# Side-chain edits in a minibinder against a thioesterase domain-containing protein

The target is a thioesterase domain-containing protein from Mycenaceae.

Target sequence: MISRATAAMDAFHRSLPDAPFHDFKQIQGNLPAEEKRLNANILGFFLTGRGGPSKVTEPFGFAIGEKLKIVEMNVWERAGGGDVDSQLVVEVEITADMCNVFGAMNGACYAYLLDSLTISSMVMLGRIKGFDGTGLSQSMNIYWHHAALLGETIRVTTRSVFAGNRERLASCEIREKASGRLVSTGTHSFLHAGRATKL

Starting binder sequence: MRERIIDKLVELLKEEFGDEVNVSDETIRKVLNRFWDEYGTGEIEIKIDDDGDITVTVPEMLLLYLKILLKKEEN

Predicted starting complex, target first:
């Protein structure tokens, strides 16, 4: 229910500007409104670098990041203990800058969405449980089932799968919004890491 | 011990943000001491080897917050 984010983590998250791409009151799901706002701001900063301590002015994919619509945010603690799941649901209309020359969403764009959005779902979980959900990618597995085409809207659903001391695993599912057609499934394995003094 | 840990944190922040933030070592120390007083060091990993050398490891998100705090002191 209540976030277990550390005081320093919470202070950082509250220092980030409101994300440019959504009305926080429209985000569905069981997170409290304040947690929805904070997690949206965190995602907005990591996708676009705007208003925060970003090293780069326009990070890779920032134009795509600016047009994502956060639809839903959930965190559940399972009865009986043990497992906790987070879920993030995001929608985006496929535009030409996301496509290959044939008008299908570029394979690299799937990886961009999987990378950023699976980490975001883990960050959501980390705020609730008291850990830093960011990390460095170790591997991604992506299965393409059907193409997503220029002008279609996709719905990207990501979930935490496992959070150990440093180990993170999350899953991703992409469907075409209007039909429900399964476009892609995948997983993202990543490790929490910090910066250390040199040698 | 606190001063030695702060020395290492100053070294790390200068390495990470020296090109991005125009602040003196003294200002970095002031920010770090205020941070320590307010939040403690529980999120920072501190290792001391057999020779007494200190290594600090700071989580990525905390580094970003420290950058914000340093920027607020920039003249």
């Amino acid at each position: 229910m209540i976030s277990r984010a550390t005081a320093a983590m919470d202070a950082f998250h509250r220092s980030l500007p409101d994300a440019p791409f959504h009305d926080f009151k429209q985000i569905q799901g069981n997170l409290p409104a304040e947690e929805k706002r904070l997690n949206a701001n965190i995602l907005g900063f990591f996708l676009t670098g705007r208003g925060g301590p970003s090293k780069v002015t326009e990070p890779f994919g920032f134009a795509i990041g600016e047009k994502l619509k956060i639809v839903e945010m959930n965190v559940w603690e399972r009865a009986g203990g043990g497992d906790v799941d987070s879920q993030l649901v995001v929608e985006v209309e496929i535009t030409a800058d996301m496509c290959n020359v044939f008008g299908a969403m570029n394979g690299a764009c799937y990886a961009y969405l999987l990378d950023s959005l699976t980490i975001s779902s883990m960050v959501m979980l980390g705020r609730i449980k008291g850990f830093d959900g960011t990390g460095l990618s170790q591997s991604m597995n992506i299965y393409w089932h059907h193409a997503a085409l220029l002008g279609e809207t996709i719905r990207v659903t990501t979930r935490s799968v496992f959070a150990g001391n440093r180990e993170r695993l999350a899953s991703c599912e992409i469907r075409e919004k209007a039909s429900g057609r399964l476009v892609s499934t995948g997983t993202h394995s990543f490790l929490h890491a910090g910066r250390a003094t040199k040698l | 011990m606190r001063e030695r840990i702060i020395d290492k944190l100053v070294e790390l922040l200068k390495e990470e943000f020296g090109d991005e933030v125009n602040v003196s070592d003294e200002t970095i120390r002031k920010v770090l001491n205020r941070f320590w007083d307010e939040y403690g060091t529980g999120e920072i990993e501190i290792k001391i080897d057999d020779d007494g050398d200190i290594t600090v490891t700071v989580p990525e998100m905390l580094l970003l917050y420290l950058k914000i705090l340093l920027k607020k002191e920039e003249n």

Every structure and every effect on binding described here is a computed estimate, plausible but not measured.

## Design 1: M61Y

The edit M61Y, in the binder's third helix, makes predicted binding much stronger than in the starting design. The methionine lies among target residues F12, H13, F46, V123, D132 and T134. The tyrosine keeps F12 and D132, gives up the others and reaches target M9. Elsewhere, binder E16 stops resting against target R195.

A rigid aromatic ring probably fits beside the target's M9 and F12 better than a flexible chain does, even though it has fewer neighbors. This design becomes the parent, on which further edits are made.

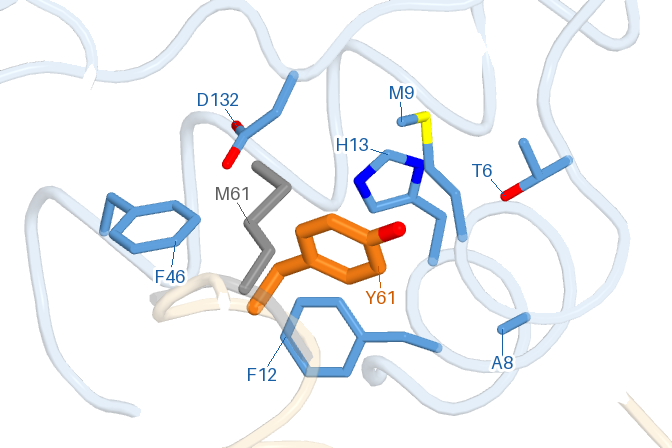
M61Y, with the old side chain in gray, the new one in orange and target residues, including M9, F12, F46 and D132, in blue. Only one of the repeated predictions is pictured each time, with dashes for its possible hydrogen bonds; some don't hold up in repeat predictions, and the text doesn't count them.

## Design 2: Y39F

With Y39F in the binder's second helix, predicted binding is essentially unchanged. Either ring covers A7, A8 and A11 on a target helix. These alanines offer a nonpolar surface of methyl groups, so the tyrosine hydroxyl appears to add little. The parent keeps Y39.

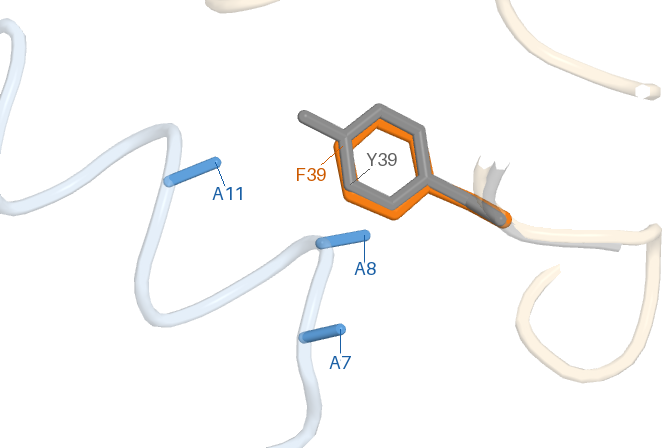
Y39F beside target residues A7, A8 and A11.

## Design 3: I54L

I54L, in the binder's second strand, leaves predicted binding about where it was. The isoleucine only grazes target T197, and the leucine is similarly marginal against T197 and L199. Binder K8 gains a hydrogen bond to the backbone of target K198, and binder E16 settles against target R195, without evident benefit. The edit is not kept.

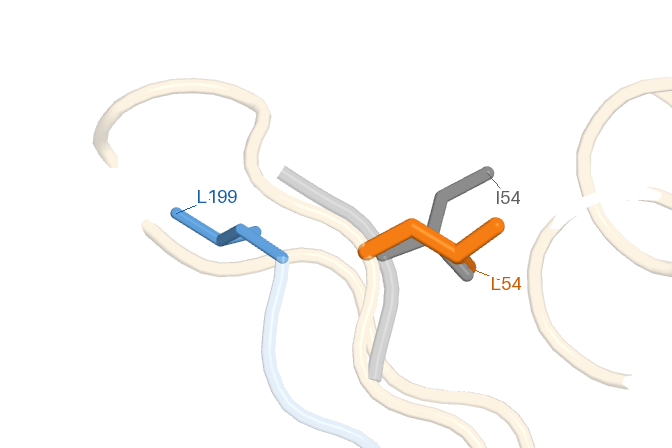
I54L with target residue L199.

## Design 4: K8R, Y39F, L64F and I68S

This design combines K8R in the binder's first helix, Y39F in the second, and L64F and I68S in the third. Predicted binding is much weaker. Binder R8 extends from target T197 to K198 and L199 and hydrogen-bonds to the K198 backbone, while F39 still covers the target's alanines. In the third helix, however, F64 loses the leucine's contact with target F46, and S68 keeps target P53 but no longer reaches F12. The salt bridge from binder E15 to target K198 also disappears.

Poorer coverage of the target's aromatic patch is a reasonable explanation, although this design cannot assign the loss to one edit. The parent stands.

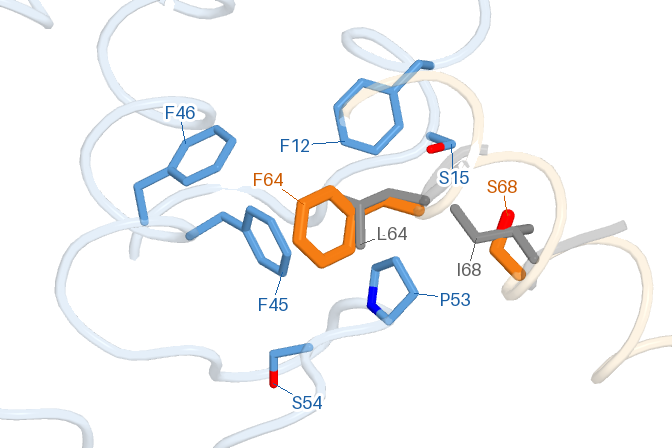
L64F and I68S near target residues F12, F45, F46 and P53.

## Design 5: L64F

Made alone, L64F weakens predicted binding. Leucine and phenylalanine both touch target F12, F45, F46 and P53, and the only contact lost is a hydrogen bond from binder K67 to the backbone of target S54. The larger, flatter ring may fit this nonpolar site less well and disturb the adjoining turn of the binder's helix. An aromatic patch does not necessarily favor an aromatic partner, and L64 stays.

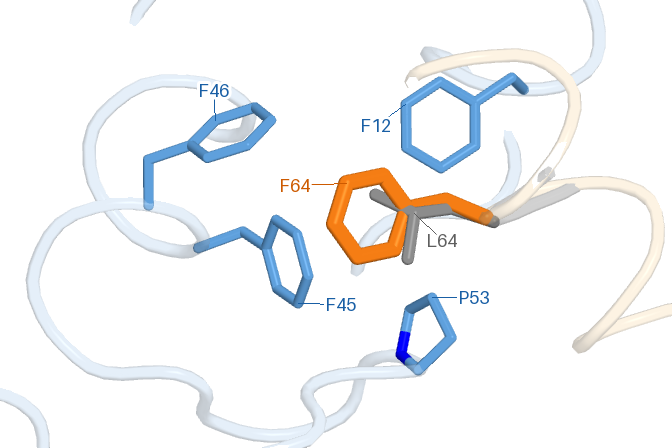
L64F among target residues F12, F45, F46 and P53.

## Design 6: E60Q

E60Q, in the binder's third helix, has no appreciable effect on predicted binding. The glutamate lies against target R195 and forms a salt bridge with it, whereas the neutral glutamine just brushes A193 and R195. Other ion pairs shift too: binder E20 gains one with target K55, and binder E15 loses its pairing with target K198. Either these changes offset one another or the bridge from position 60 is worth little. The parent is retained.

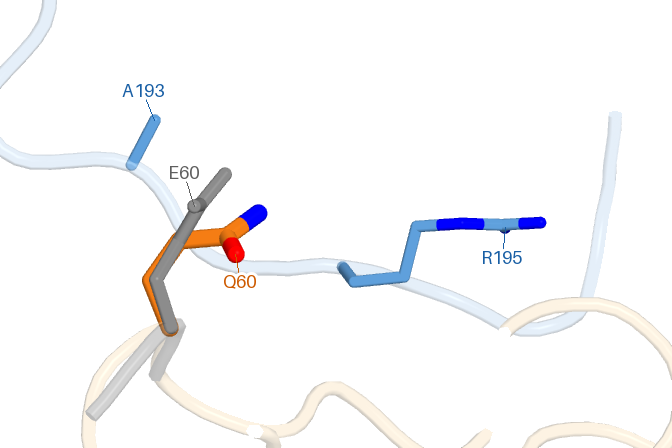
E60Q beside target residues A193 and R195.

## Design 7: E15D, E20D, L64F and Y65F

E15D in the binder's first helix and E20D in a loop join L64F and Y65F in the third helix, and predicted binding is weaker. The shorter D15 still forms a salt bridge with target K198 but no longer lies along it, and D20 hardly reaches target K55. F64 loses target F45, while F65 keeps the tyrosine's contacts with target A11 and F12.

The backbone pairing of binder V56 with target T197 is also lost, as is the salt bridge from binder E16 to target R195. Since L64F is unfavorable alone, it could account for the result, leaving the other edits' effects unresolved. None is carried forward.

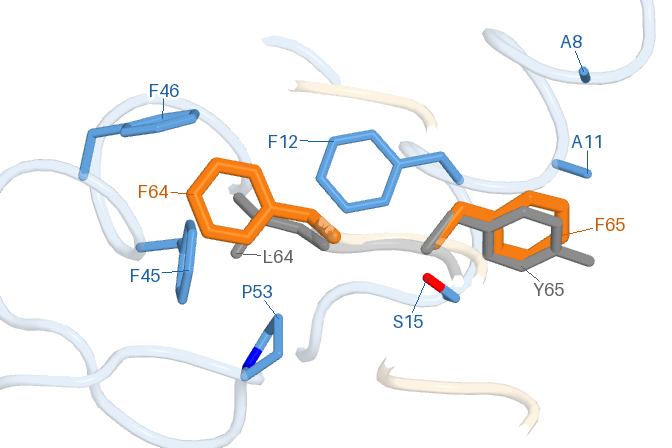
L64F and Y65F with target residues including A11, F12, F45, F46 and P53.

## Design 8: E43Y

Predicted binding with E43Y, an edit in a binder loop, is much weaker. The glutamate sits against target T6. With tyrosine, the complex cannot be modelled reliably, so there are no new contacts to interpret. A bulky ring may be hard to accommodate here, but that is conjecture. The parent keeps E43.

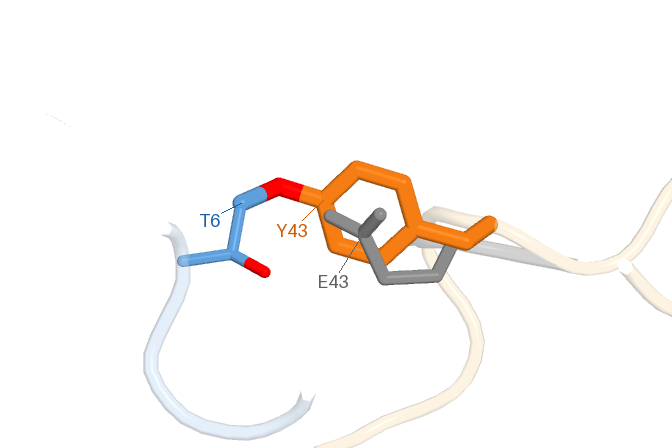
E43Y with target residue T6.

## Design 9: V56S

V56S, in the binder's second strand, gives about the same predicted binding as the parent. The valine both touches target T197 and hydrogen-bonds to it through its main chain. Serine gives up the packing but preserves the hydrogen bonds, which suggests that this position contributes mainly through its backbone. The edit is not adopted.

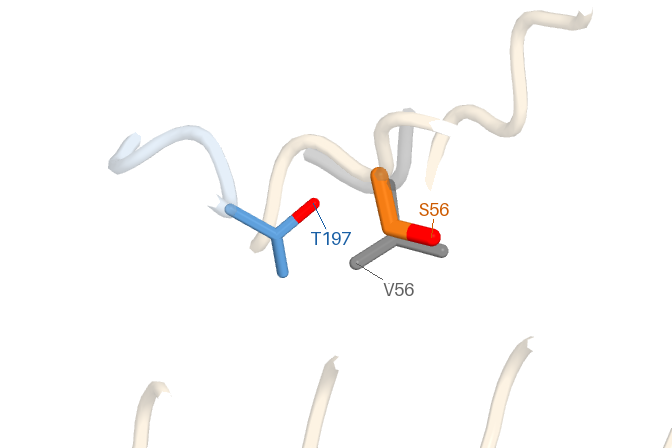
V56S beside target residue T197.

## Design 10: V56M

V56M puts a longer side chain at the same position, and predicted binding holds level. Methionine maintains the backbone pairing and packing with target T197 and extends to L199, though another hydrogen bond to T197 is lost. Binder K8 also gains contact with target L199, while binder L12 leaves target T197 and binder E15 leaves target K198. The extra reach seems to redistribute contacts without a net gain, so V56 remains.

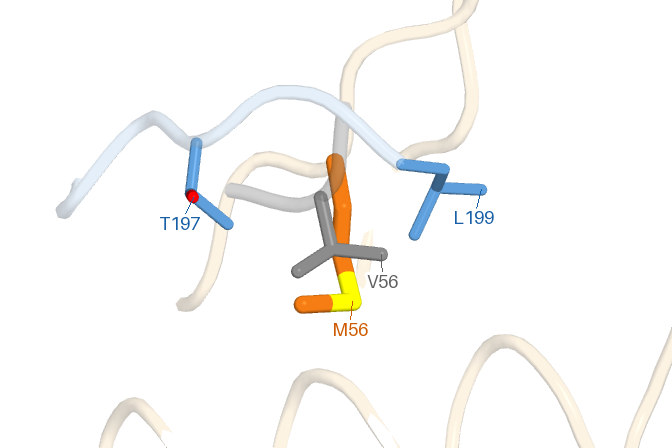
V56M with target residues T197 and L199.

## Design 11: F35I, Y39V, V56M and I68H

F35I and Y39V in the binder's second helix, together with V56M in the strand and I68H in the third helix, make predicted binding weaker. I35 fails to maintain the phenylalanine's contact with target A8, and V39 touches target A7 and A8 but falls short of A11. H68 stays on target P53 but exchanges F12 for S15. M56 again reaches target L199.

V56M is neutral alone, so the likelier cause is reduced nonpolar coverage of the target helix by the other edits, whose shares cannot be separated. The parent is unchanged.

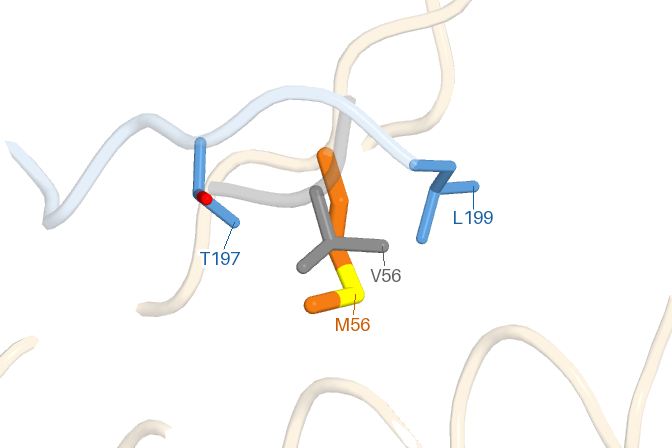
V56M, one edit of this design, beside target residues T197 and L199.

## Design 12: Y39N, V56I, T57V and Y65F

When the helix edits Y39N and Y65F accompany the strand edits V56I and T57V, predicted binding becomes much weaker. N39 makes only glancing contact with target A7 and A8 and none with A11. I56 keeps its backbone pairing with target T197 but now leans on L199. V57 retains target G194 and A196, and F65 retains target A11 and F12. Binder K8 and L12 both lose target T197, and binder K47 comes near the similarly charged target R166.

Replacing a ring with a small polar amide over the target's alanines is a plausible cost, though it is not tested alone. These edits are dropped.

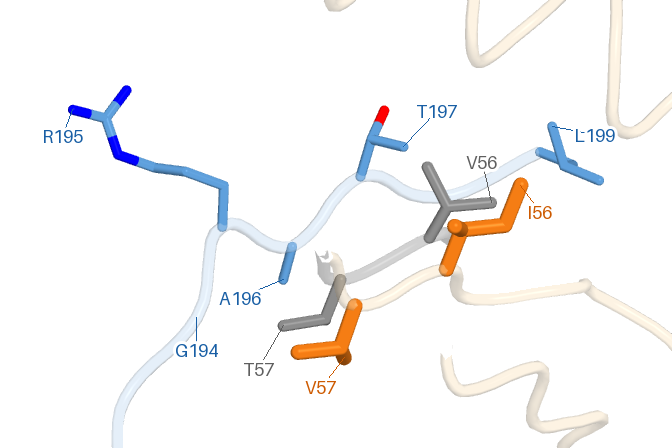
V56I and T57V alongside target residues G194, R195, A196, T197 and L199.

## Design 13: E20R

E20R reverses a charge in a binder loop, and the result is weaker predicted binding. Both side chains lie against target K55, but arginine places a positive charge beside that lysine, which probably explains the penalty. Binder K67 also loses its hydrogen bond to the backbone of target P53. The parent keeps E20.

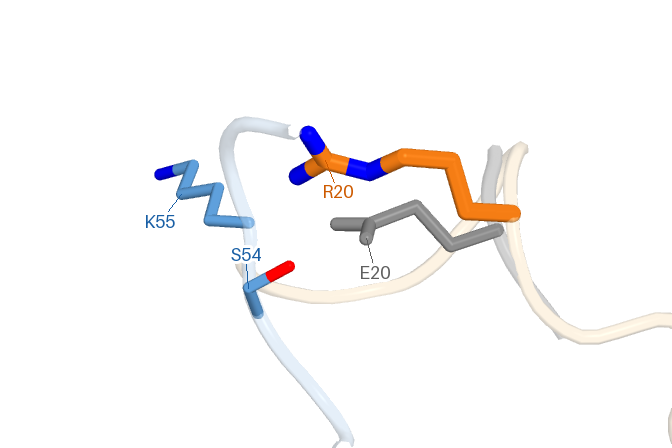
E20R near target residues S54 and K55.

## Design 14: K8R, Y39F, E43D and E60Q

The helix edits K8R, Y39F and E60Q come with the loop edit E43D, and predicted binding is stronger. R8 keeps the lysine's contact with target T197, adds L199 and hydrogen-bonds to the K198 backbone. D43 stays against target T6 and gains a hydrogen bond to it. F39 covers the same alanines as before, and Q60 trades the salt bridge with target R195 for contact with A193.

Binder E15 switches its salt bridge from target K198 to R195. Target L199 also gains contact with binder I5 and a backbone pairing with binder I54, so the target's C-terminal segment appears more completely held. Y39F and E60Q are each neutral alone, which points toward K8R, E43D or the combination, without singling out any. This design becomes the parent.

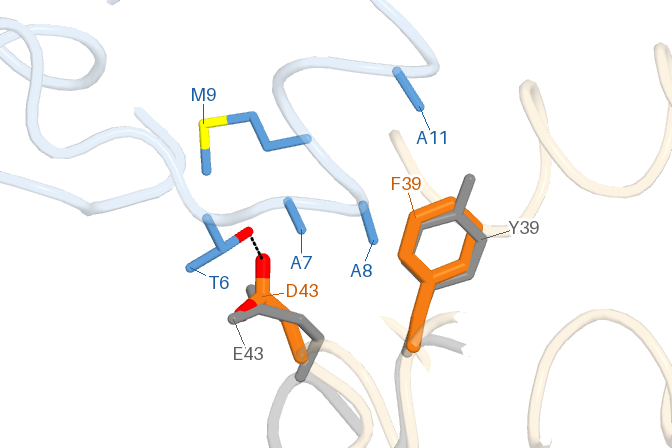
Y39F and E43D with target residues T6, A7, A8, M9 and A11.

## Design 15: L64F

On the new parent, L64F makes predicted binding much weaker. The ring keeps the leucine's contacts with target F12, F46 and P53 and even adds F45. Elsewhere, binder I5 and I54 lose their hold on target L199, including the backbone pairing. As in design 5, the local contacts survive while a hydrogen bond elsewhere is lost, suggesting that the extra bulk changes how the binder sits. L64 is retained.

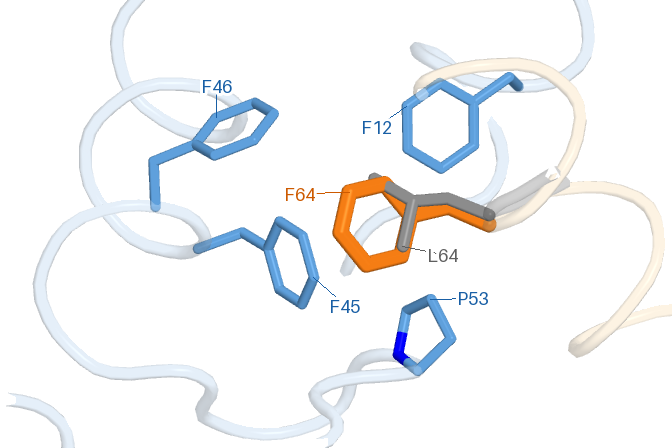
L64F with target residues F12, F45, F46 and P53.

## Design 16: V58E

With V58E in the binder's second strand, predicted binding is far weaker. Both residues pair with the backbone of target R195, and the glutamate adds packing against that arginine. Binder D53 also gains a salt bridge with target K198. These contacts do not explain the loss. Valine favors strand geometry and may support the binder's own fold in a way that glutamate cannot. The edit is not kept.

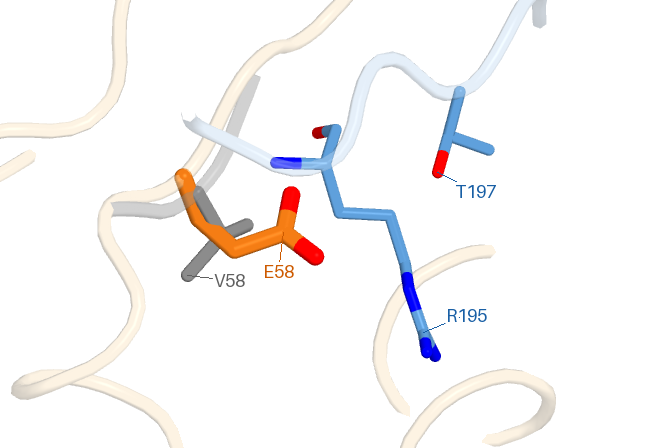
V58E beside target residues R195 and T197.

## The resulting binder

Design 14 is the best overall. It carries K8R, Y39F, E43D, E60Q and M61Y, its interface is modelled with confidence, and its predicted binding is much stronger than that of the starting design.

Final binder sequence: MRERIIDRLVELLKEEFGDEVNVSDETIRKVLNRFWDEFGTGDIEIKIDDDGDITVTVPQYLLLYLKILLKKEEN

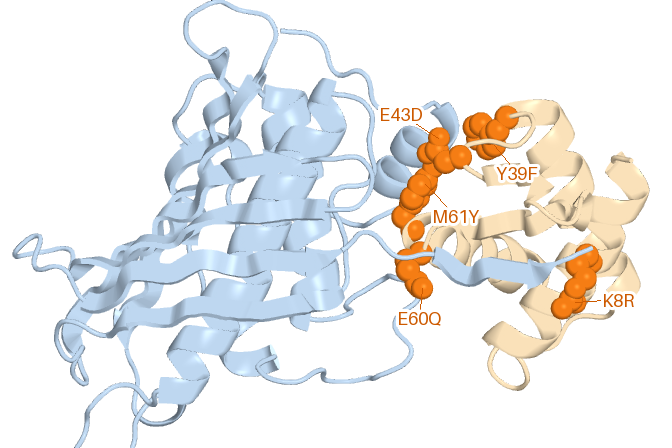
The whole final complex, with the target in pale blue, the binder in pale orange and side chains that differ from the start as orange spheres.

## What the predictions favor against this target

Around target M9, F12, F46 and P53, the predictions favor largely nonpolar side chains of particular shapes. Tyrosine at binder position 61 is the one improvement traced to a single edit, and in the final design it also hydrogen-bonds to the backbone of target M9. Position 64 prefers leucine to phenylalanine, and binder Y65 and I68 complete the cover over target F12. The target's A7, A8 and A11 appear best served by rings at binder positions 35 and 39, with either tyrosine or phenylalanine at 39.

Along target R195 to L199, the favored binder pairs its backbone through positions 54, 56 and 58. Position 54 tolerates leucine and position 56 serine or methionine, whereas position 58 does far better with valine than with glutamate. Binder R8 beside this segment and D43 beside target T6 belong to the best combination, and glutamate at position 20 suits target K55. A salt bridge from position 60 is dispensable.

The predictions argue against phenylalanine at binder position 64, tyrosine at 43, glutamate at 58 and arginine at 20. On the less direct evidence of combined edits, they also disfavor giving up the rings at 35 and 39 or placing a polar side chain at 68.